# Antibody substitutions against an Acinetobacter CDI immunity protein

The target was a CDI immunity protein domain-containing protein from Acinetobacter.

Target sequence: MWLENVQNYYFVNGYHDLYHILKETISTNKMNYLNILFHISNGYGITSSEGCGFGLEQDYDHPEEFINIQFFMGDMQSSTMELCNFFETLVKTSECYLDTYPTDKKKIHEYIDKIRQKYT

Starting antibody Fv, numbered sequentially along each chain: VH: QVQLVQSGAEVKKPGASVKVSCKGSGYNFTSGYLHWVRQAPGQRLEWIGEINPLGGVTKYNQKFKGRVTLTVDISASTAYMELSSLRSEDTAVYYCAREGFEGDSDLALEIWGQGTLVTVSS VL: DVVMTQSPLSLPVTPGEPASISCRSSQSVSSNTGINLLNWYLQKPGQSPQLLIYGASNRASGVPDRFSGSGSGTDFTLKISRVEAEDVGVYYCMQSLKFPYTFGQGTKVEIK

Modelled complex:
């Protein structure tokens, strides 16, 4: 699986929750990576098949209360992640994706640019 | 009109560094990757590397690893290539180029700068 | 690195006659979706390279229809149906599937 090629970056930085959520969501065919970035670019988080996930501003009743990524496992809150680190991690992940799927470059770039405008 | 305008010619001594700039205009600077390509006299074109202006992520031709650094300044719509520990073999015209955005198959270098001659001589 | 090999390296042509340039890659330059990431450039004397063909067979904007590209996998051809004086220069193929991107040696087209 292509995502395993970026695992070390996640684990060295302590982004284990995000890696797990992405891996489970992709490996169970709940969403592919393009779909994940599309949802994030529109302000929506994702939930894995195991019920672990995160929300973004459009998942909040009051979007102004959204300040960082808060990961959950079922109904329990887990780690958090700053938006600048979230964006940087998605850029790294996307470059890894494009090593395997280079012809998706325009779509990836479009979604990453929307995410940058929202969260940086 | 879309264009890339590069800094002027440079003459350097062996061991020095050079920093070439590439200013984009007529388009959203972050909309495509920027590449650097060089051409030594009488030689083929040689790819140096690319930079994604979104987040500054780079890929380098391993031939130049450790000597080349690519950067961007988004607010100035400008990319930079810095090449260090210059040798006479680095004498070349250095081009910046941007990827085209037509079709999923368009990973070609559509828009090119005018080139910057870097001469390395003692 | 993917090695790109062009032939011929020098191509003198009589104006109005066709020209054909071959490009071979040391490994396939087709993506997992079947797209050939093979591009052709023309570098006219004293100028920057300009894109002619992308994806093996698609003409870039403003490129006359006398230029055509074909091929797949490892074998590619650029054809000029009727060479004009403005077509002189060095033609390069480039693969953009695998890093580093690599160019052929160039084919110098000139009027004899």
């Amino acid at each position: 699986m292509w995502l395993e090629n970026v695992q070390n970056y996640y684990f060295v930085n302590g982004y284990h929750d995000l890696y797990h959520i992405l891996k489970e969501t992709i490996s169970t065919n709940k969403m592919n990576y393009l779909n994940i970035l599309f949802h994030i670019s529109n302000g929506y988080g994702i939930t894995s098949s195991e019920g672990c996930g995160f929300g973004l501003e459009q998942d909040y009743d009051h979007p102004e209360e959204f300040i960082n990524i808060q990961f959950f496992m079922g109904d329990m809150q887990s780690s958090t992640m700053e938006l600048c680190n979230f964006f940087e991690t998605l850029v790294k992940t996307s470059e890894c994706y494009l090593d395997t799927y280079p012809t998706d470059k325009k779509k990836i770039h479009e979604y990453i640019d929307k995410i940058r405008q929202k969260y940086t | 009109q879309v264009q890339l305008v590069q800094s002027g010619a440079e003459v350097k001594k062996p061991g020095a560094s050079v920093k070439v700039s590439c200013k984009g205009s007529g388009y959203n600077f972050t909309s495509g990757y920027l590449h650097w390509v060089r051409q030594a006299p009488g030689q083929r074109l040689e790819w140096i590397g690319e930079i994604n202006p979104l987040g500054g992520v780079t890929k380098y031709n391993q031939k130049f690893k450790g000597r080349v650094t690519l950067t961007v300044d988004i607010s100035a719509s400008t990319a930079y290539m810095e090449l260090s520990s210059l040798r006479s073999e680095d004498t070349a015209v250095y081009y910046c180029a941007r990827e085209g955005f037509e079709g999923d198959s368009d990973l070609a270098l559509e828009i090119w700068g005018q080139g910057t001659l870097v001469t390395v001589s003692s | 690195d993917v090695v790109m090999t062009q032939s011929p390296l020098s191509l003198p042509v009589t104006p109005g006659e066709p020209a054909s340039i071959s490009c071979r890659s040391s490994q396939s330059v087709s993506s997992n979706t079947g797209i050939n990431l093979l591009n052709w450039y023309l570098q006219k004397p004293g100028q920057s390279p300009q894109l002619l063909i992308y994806g093996a067979s698609n003409r870039a904007s403003g490129v006359p229809d006398r230029f055509s590209g074909s091929g797949s996998g490892t074998d590619f051809t650029l054809k000029i149906s009727r060479v004009e004086a403005e077509d002189v220069g060095v033609y390069y193929c480039m693969q953009s599937l695998k890093f580093p991107y690599t160019f052929g040696q160039g084919t110098k087209v000139e009027i004899k």

All structures and outcomes here were predicted by computer, and none was tested experimentally.

## VH residues around target K105

The first mutant, VH L107R, came out far behind the starting design in the prediction. This CDR-H3 leucine had rested against target P102 and K105, and with arginine the complex could not be modelled reliably. A long, positive side chain probably suited neither the nonpolar proline ring nor the positive lysine.

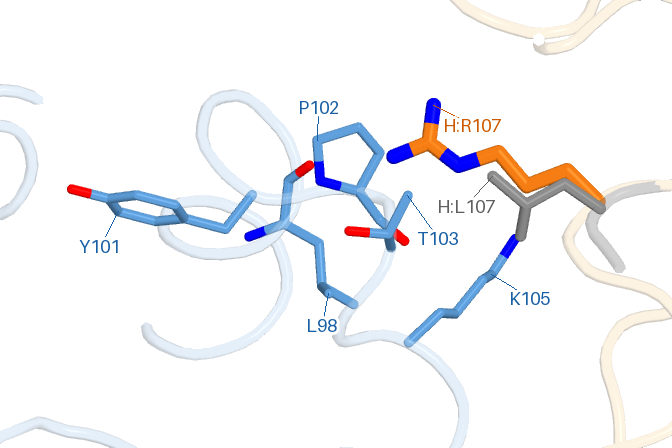
VH L107R is overlaid on the earlier pose near target P102, T103 and K105, with the old side chain gray, the new one orange and target residues blue. Here and below, any dashes link polar atoms that lie close in one sampled model; the discussion ignores those that don't recur across predictions.

VH E50D finished about level with the start, which remained the working design. The glutamate had formed a salt bridge with target K105 while lying close to the negative target E95. Aspartate, one carbon shorter, only grazed the lysine, so losing an attraction may have been offset by escaping a repulsion.

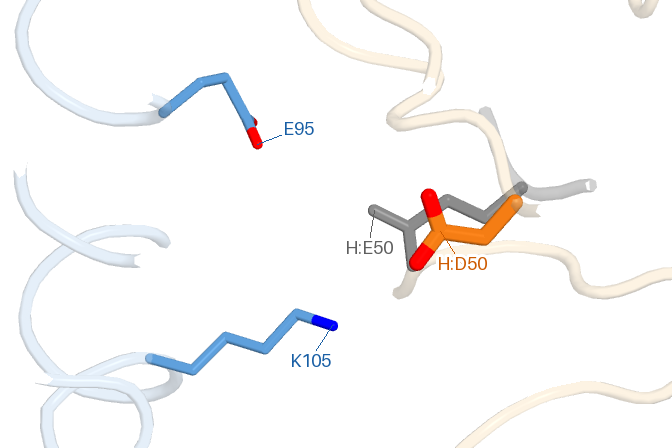
VH E50D is shown with target E95 and K105.

VH G100K also made little difference to the prediction and was not kept. Neither residue held a steady contact with the target from this CDR-H3 position. Nearby, VH F101 gained packing against target H109 and VH S105 against target T103, without a net benefit.

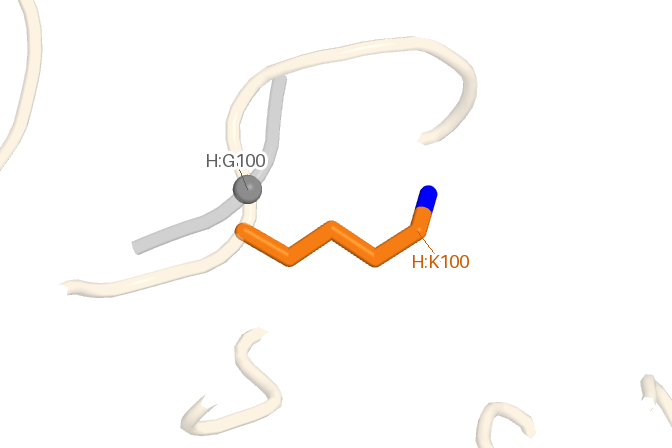
VH G100K is shown, with no target residue near enough to draw.

## CDR-H2, CDR-L3 and the target helix from F87 to D99

The pair VH K59R and VL F99M came out behind in the prediction. The lysine had formed a salt bridge with target D99, which the phenylalanine only brushed. The mutant gave no dependable structure, and although arginine preserved the positive charge, the loss could not be assigned to either substitution.

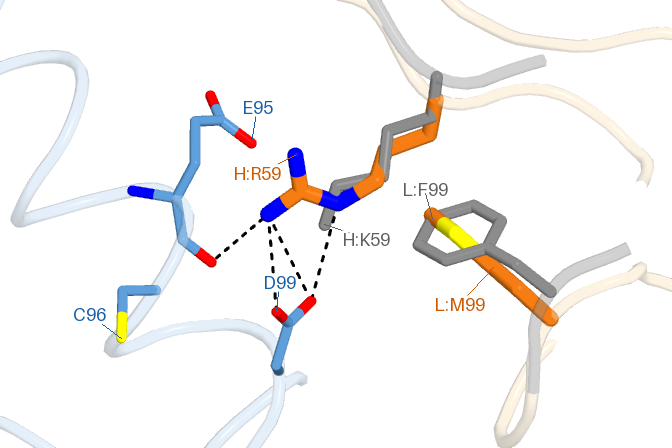
VH K59R and VL F99M appear with target E95, C96 and D99.

With VH G55V, the mutant came out far ahead in the prediction and became the working design. Glycine had made no stable contact from this CDR-H2 position, whereas valine packed against target F87 and V91. Covering those hydrophobic residues with a branched, nonpolar side chain was the likely benefit. Elsewhere, VH Y33 lost its packing against target E95 and H109, and VH E50 no longer lay close to the like charge of target E95.

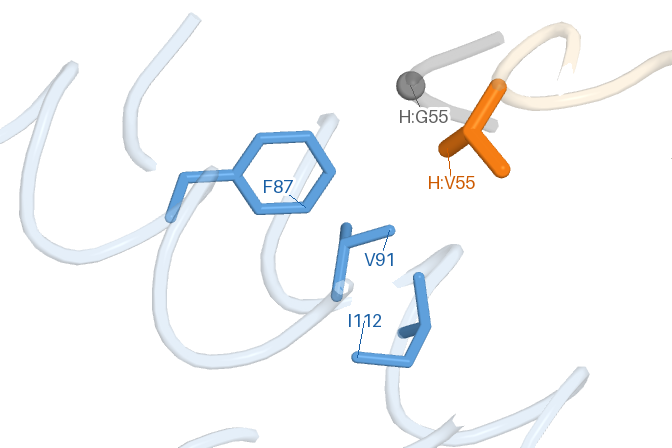
VH G55V is shown beside target F87, V91 and I112.

Combining VH V55A with VH V57S put the next mutant behind in the prediction, so both valines stayed. Alanine still reached target V91 but lost target F87, while serine replaced packing against target E95 with a hydrogen bond. VH Y33 regained its contact with target H109. Reduced nonpolar coverage was a plausible cause, though the effects of the two substitutions were not separated.

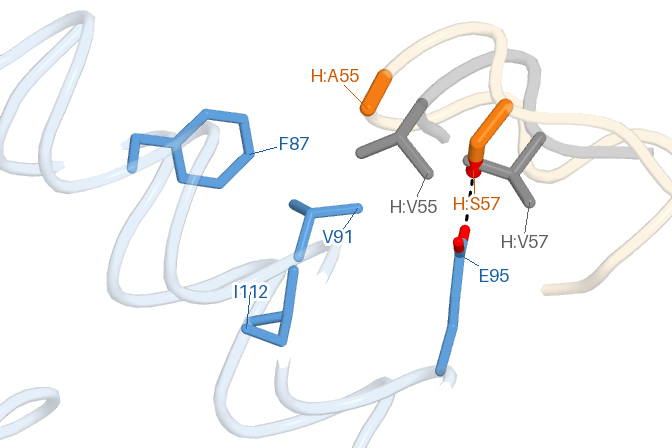
VH V55A and VH V57S appear with target F87, V91, E95 and I112.

## The loops facing target P102 to R116

VH G100D together with VL T33N came out ahead in the prediction, and both entered the working design. The glycine had by now been skimming target K106, and the aspartate made no lasting contact. In CDR-L1, asparagine turned a marginal contact with target T103 into a hydrogen bond. VH F101 also settled against target K105, K106 and H109. The gain could have come from the new bond, from an adjustment of CDR-H3, or from both.

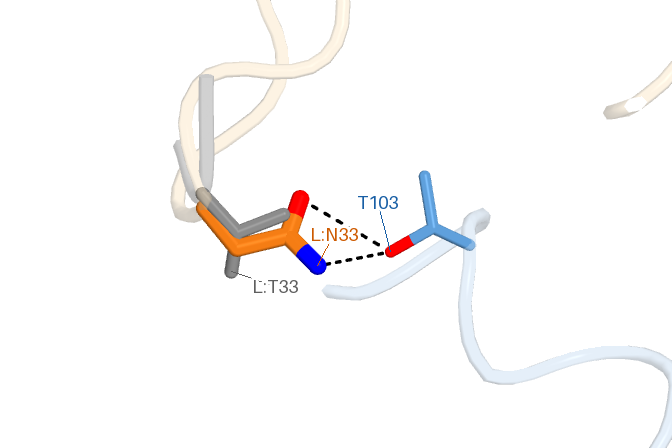
VL T33N is shown next to target T103.

The prediction placed VH E99Y far behind the working design. This CDR-H3 glutamate had both packed against target K105 and formed a salt bridge with it. With tyrosine, no reliable binding arrangement emerged. The bulky, neutral ring probably deprived the lysine of a charge partner and may also have crowded the site.

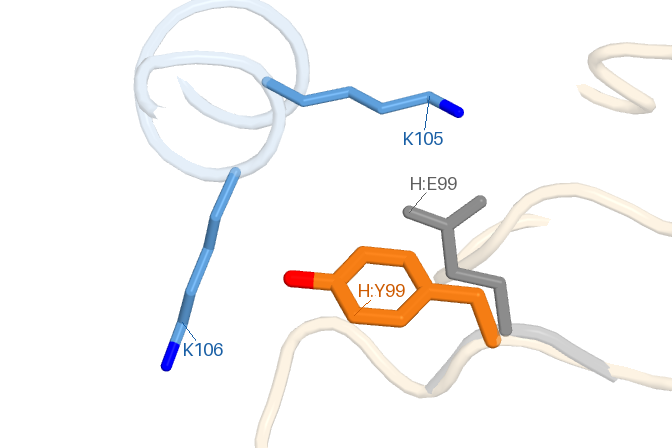
VH E99Y is overlaid on the earlier pose beside target K105 and K106.

VL S31A came out ahead in the prediction and was carried forward. Serine and alanine each made only glancing contact with target T103, but neighboring VL N33 now packed against that threonine as well as hydrogen bonding to it. Removing the serine hydroxyl may have let CDR-L1 fit more closely.

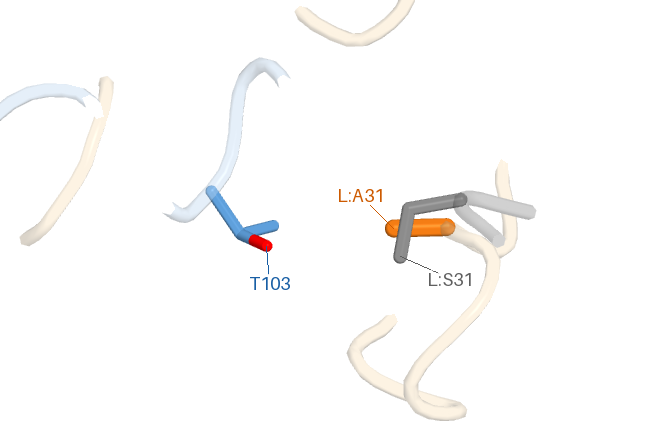
VL S31A appears with target T103.

VH F101D fell behind in the prediction. The phenylalanine had lain against target K105, K106 and H109, and aspartate kept only the backbone hydrogen bond to K106. A new backbone hydrogen bond from VH S31 to target H109 did not make up the difference. Lysines offer long hydrocarbon stems as well as charged tips, and here packing seemed to matter more than an opposite charge.

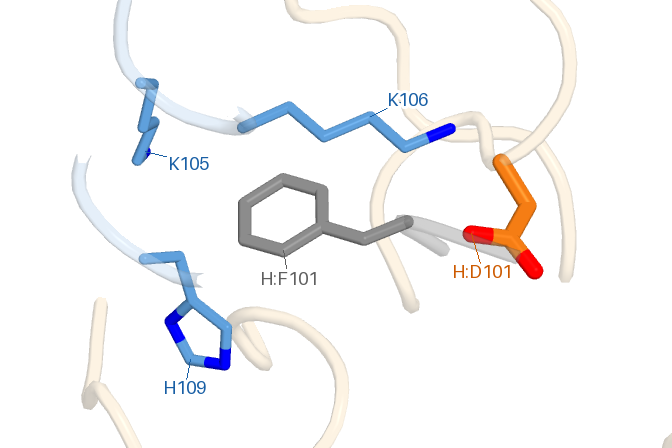
VH F101D is shown with target K105, K106 and H109.

At the same position, VH F101Y came out behind in the prediction too, leaving phenylalanine in place. As with aspartate, the packing vanished, the backbone bond to target K106 survived, and VH S31 gained a backbone bond to target H109. An aromatic ring alone was therefore not enough. Both mutants suggested that this site tolerated added polarity poorly, even a single hydroxyl.

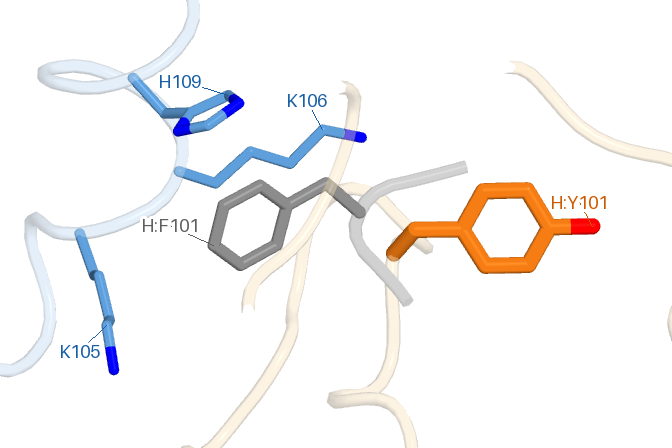
VH F101Y is shown with target K105, K106 and H109.

VL S30V left the prediction essentially unchanged and was not adopted. Neither serine nor valine engaged the target consistently, which fitted a CDR-L1 position lying outside the contact surface.

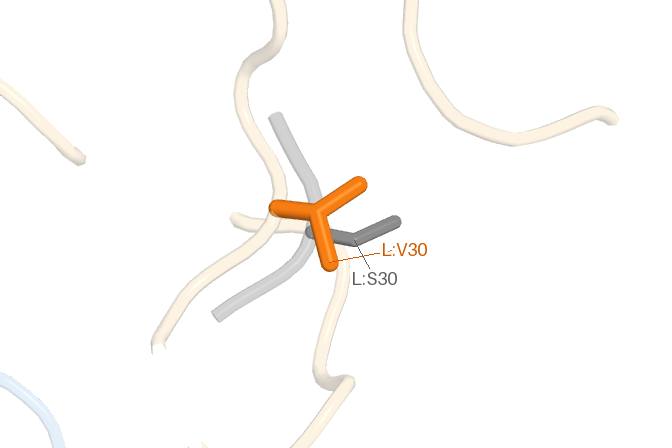
VL S30V is shown, with no target residue within drawing distance.

The VL N33D mutant came out behind in the prediction. Aspartate retained both the hydrogen bond and the packing with target T103, so the contacts did not explain the result. One possibility was the greater cost of stripping water from a charged group than from a neutral amide.

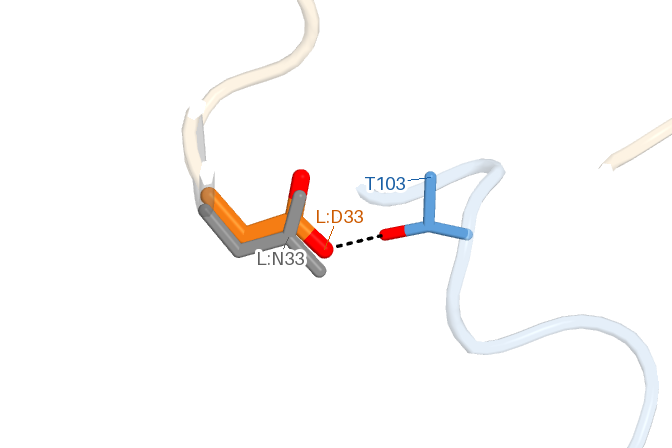
VL N33D appears beside target T103.

Together, VH L54D and VL N33L landed far behind in the prediction, and the mutant could not be placed on the target with confidence. In CDR-H2, VH L54 had nestled against target H109, I112, D113 and R116, while VL N33 had bonded to and packed against target T103. The new aspartate would have put a negative charge near target I112 and D113, and the new leucine had no side-chain group able to hydrogen bond. Either or both could have caused the drop.

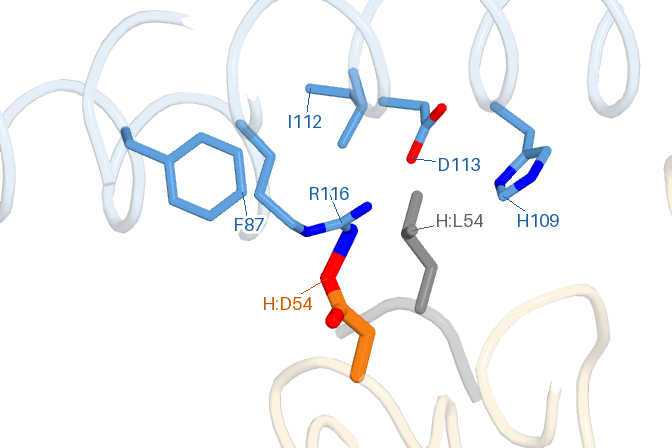
VH L54D is shown among target F87, H109, I112, D113 and R116.

VH L107N came out behind the working design in the prediction. Leucine had packed against target P102, T103 and K105, and asparagine exchanged all of this for a hydrogen bond to the P102 backbone. New contacts elsewhere did not compensate, including a salt bridge from VH K59 to target E95 and packing of VL L37 against target P102. Taken with the arginine mutant, this pointed to a preference for a nonpolar side chain here.

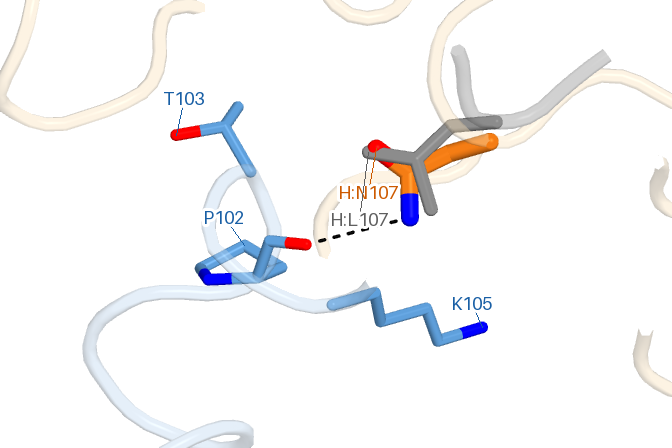
VH L107N appears with target P102, T103 and K105.

## CDR-L3 beside target P102 and K105

VL Y101W moved ahead in the prediction and joined the working design. Tyrosine and tryptophan each only brushed target K105, and VH L107 lost its packing against that lysine. These contacts did not account for the gain, although the larger ring might have changed how the VH and VL loops supported each other.

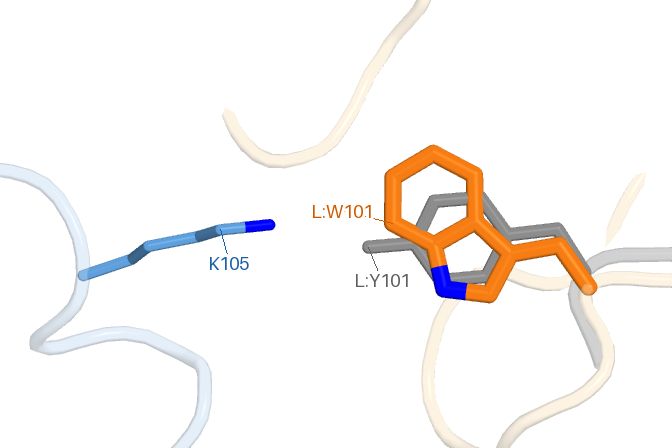
VL Y101W is shown near target K105.

VL L97V came out roughly even in the prediction, so leucine stayed. Both side chains made only light contact with target P102, and new packing between VL N32 and target Y101 brought no clear advantage.

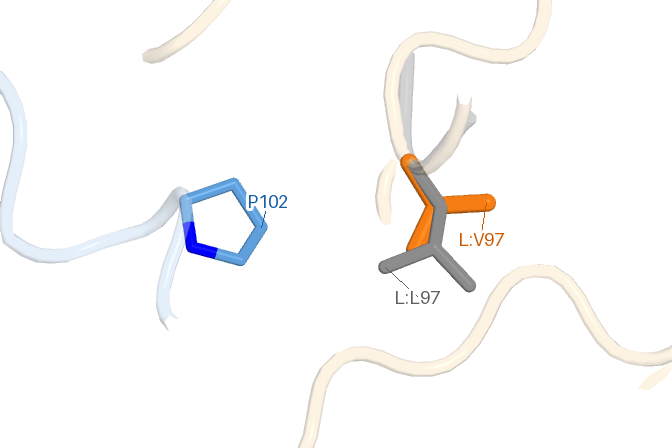
VL L97V is shown near target P102.

## The whole interface

The best design overall carried VH G55V and G100D with VL S31A, T33N and Y101W. It came out far ahead of the start in the prediction, and its interface was modelled with confidence.

Final design: VH: QVQLVQSGAEVKKPGASVKVSCKGSGYNFTSGYLHWVRQAPGQRLEWIGEINPLVGVTKYNQKFKGRVTLTVDISASTAYMELSSLRSEDTAVYYCAREDFEGDSDLALEIWGQGTLVTVSS VL: DVVMTQSPLSLPVTPGEPASISCRSSQSVSANNGINLLNWYLQKPGQSPQLLIYGASNRASGVPDRFSGSGSGTDFTLKISRVEAEDVGVYYCMQSLKFPWTFGQGTKVEIK

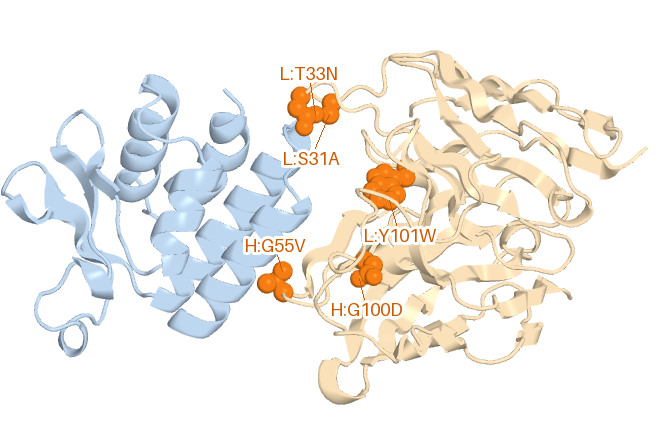
The final complex is shown with the target pale blue, the binder pale orange and the side chains that differ from the start as orange spheres.

The predictions favored nonpolar side chains at the main packing sites. In CDR-H2, VH V55 covered target F87 and V91, and VH L54 lay against target H109, I112, D113 and R116, although L54 was never changed alone. In CDR-H3, they favored phenylalanine at VH 101 against target K105, K106 and H109, and leucine at VH 107 against target P102 and T103.

Around this packing, the favored design paired specific charges: VH E99 and E50 with target K105, and VH K59 with target D99. Target T103 was best served by a neutral hydrogen-bonding amide at VL 33, with VL I35 and L37 packed alongside. Alanine at VL 31 and tryptophan at VL 101 were also preferred, probably for indirect reasons.

The predictions argued against polar or charged replacements at VH 101 and 107, tyrosine in place of VH E99, a negative charge at VL 33, and shrinking VH V55 and V57 together. At the packing sites, a new hydrogen bond did not repay the nonpolar contact that had been lost.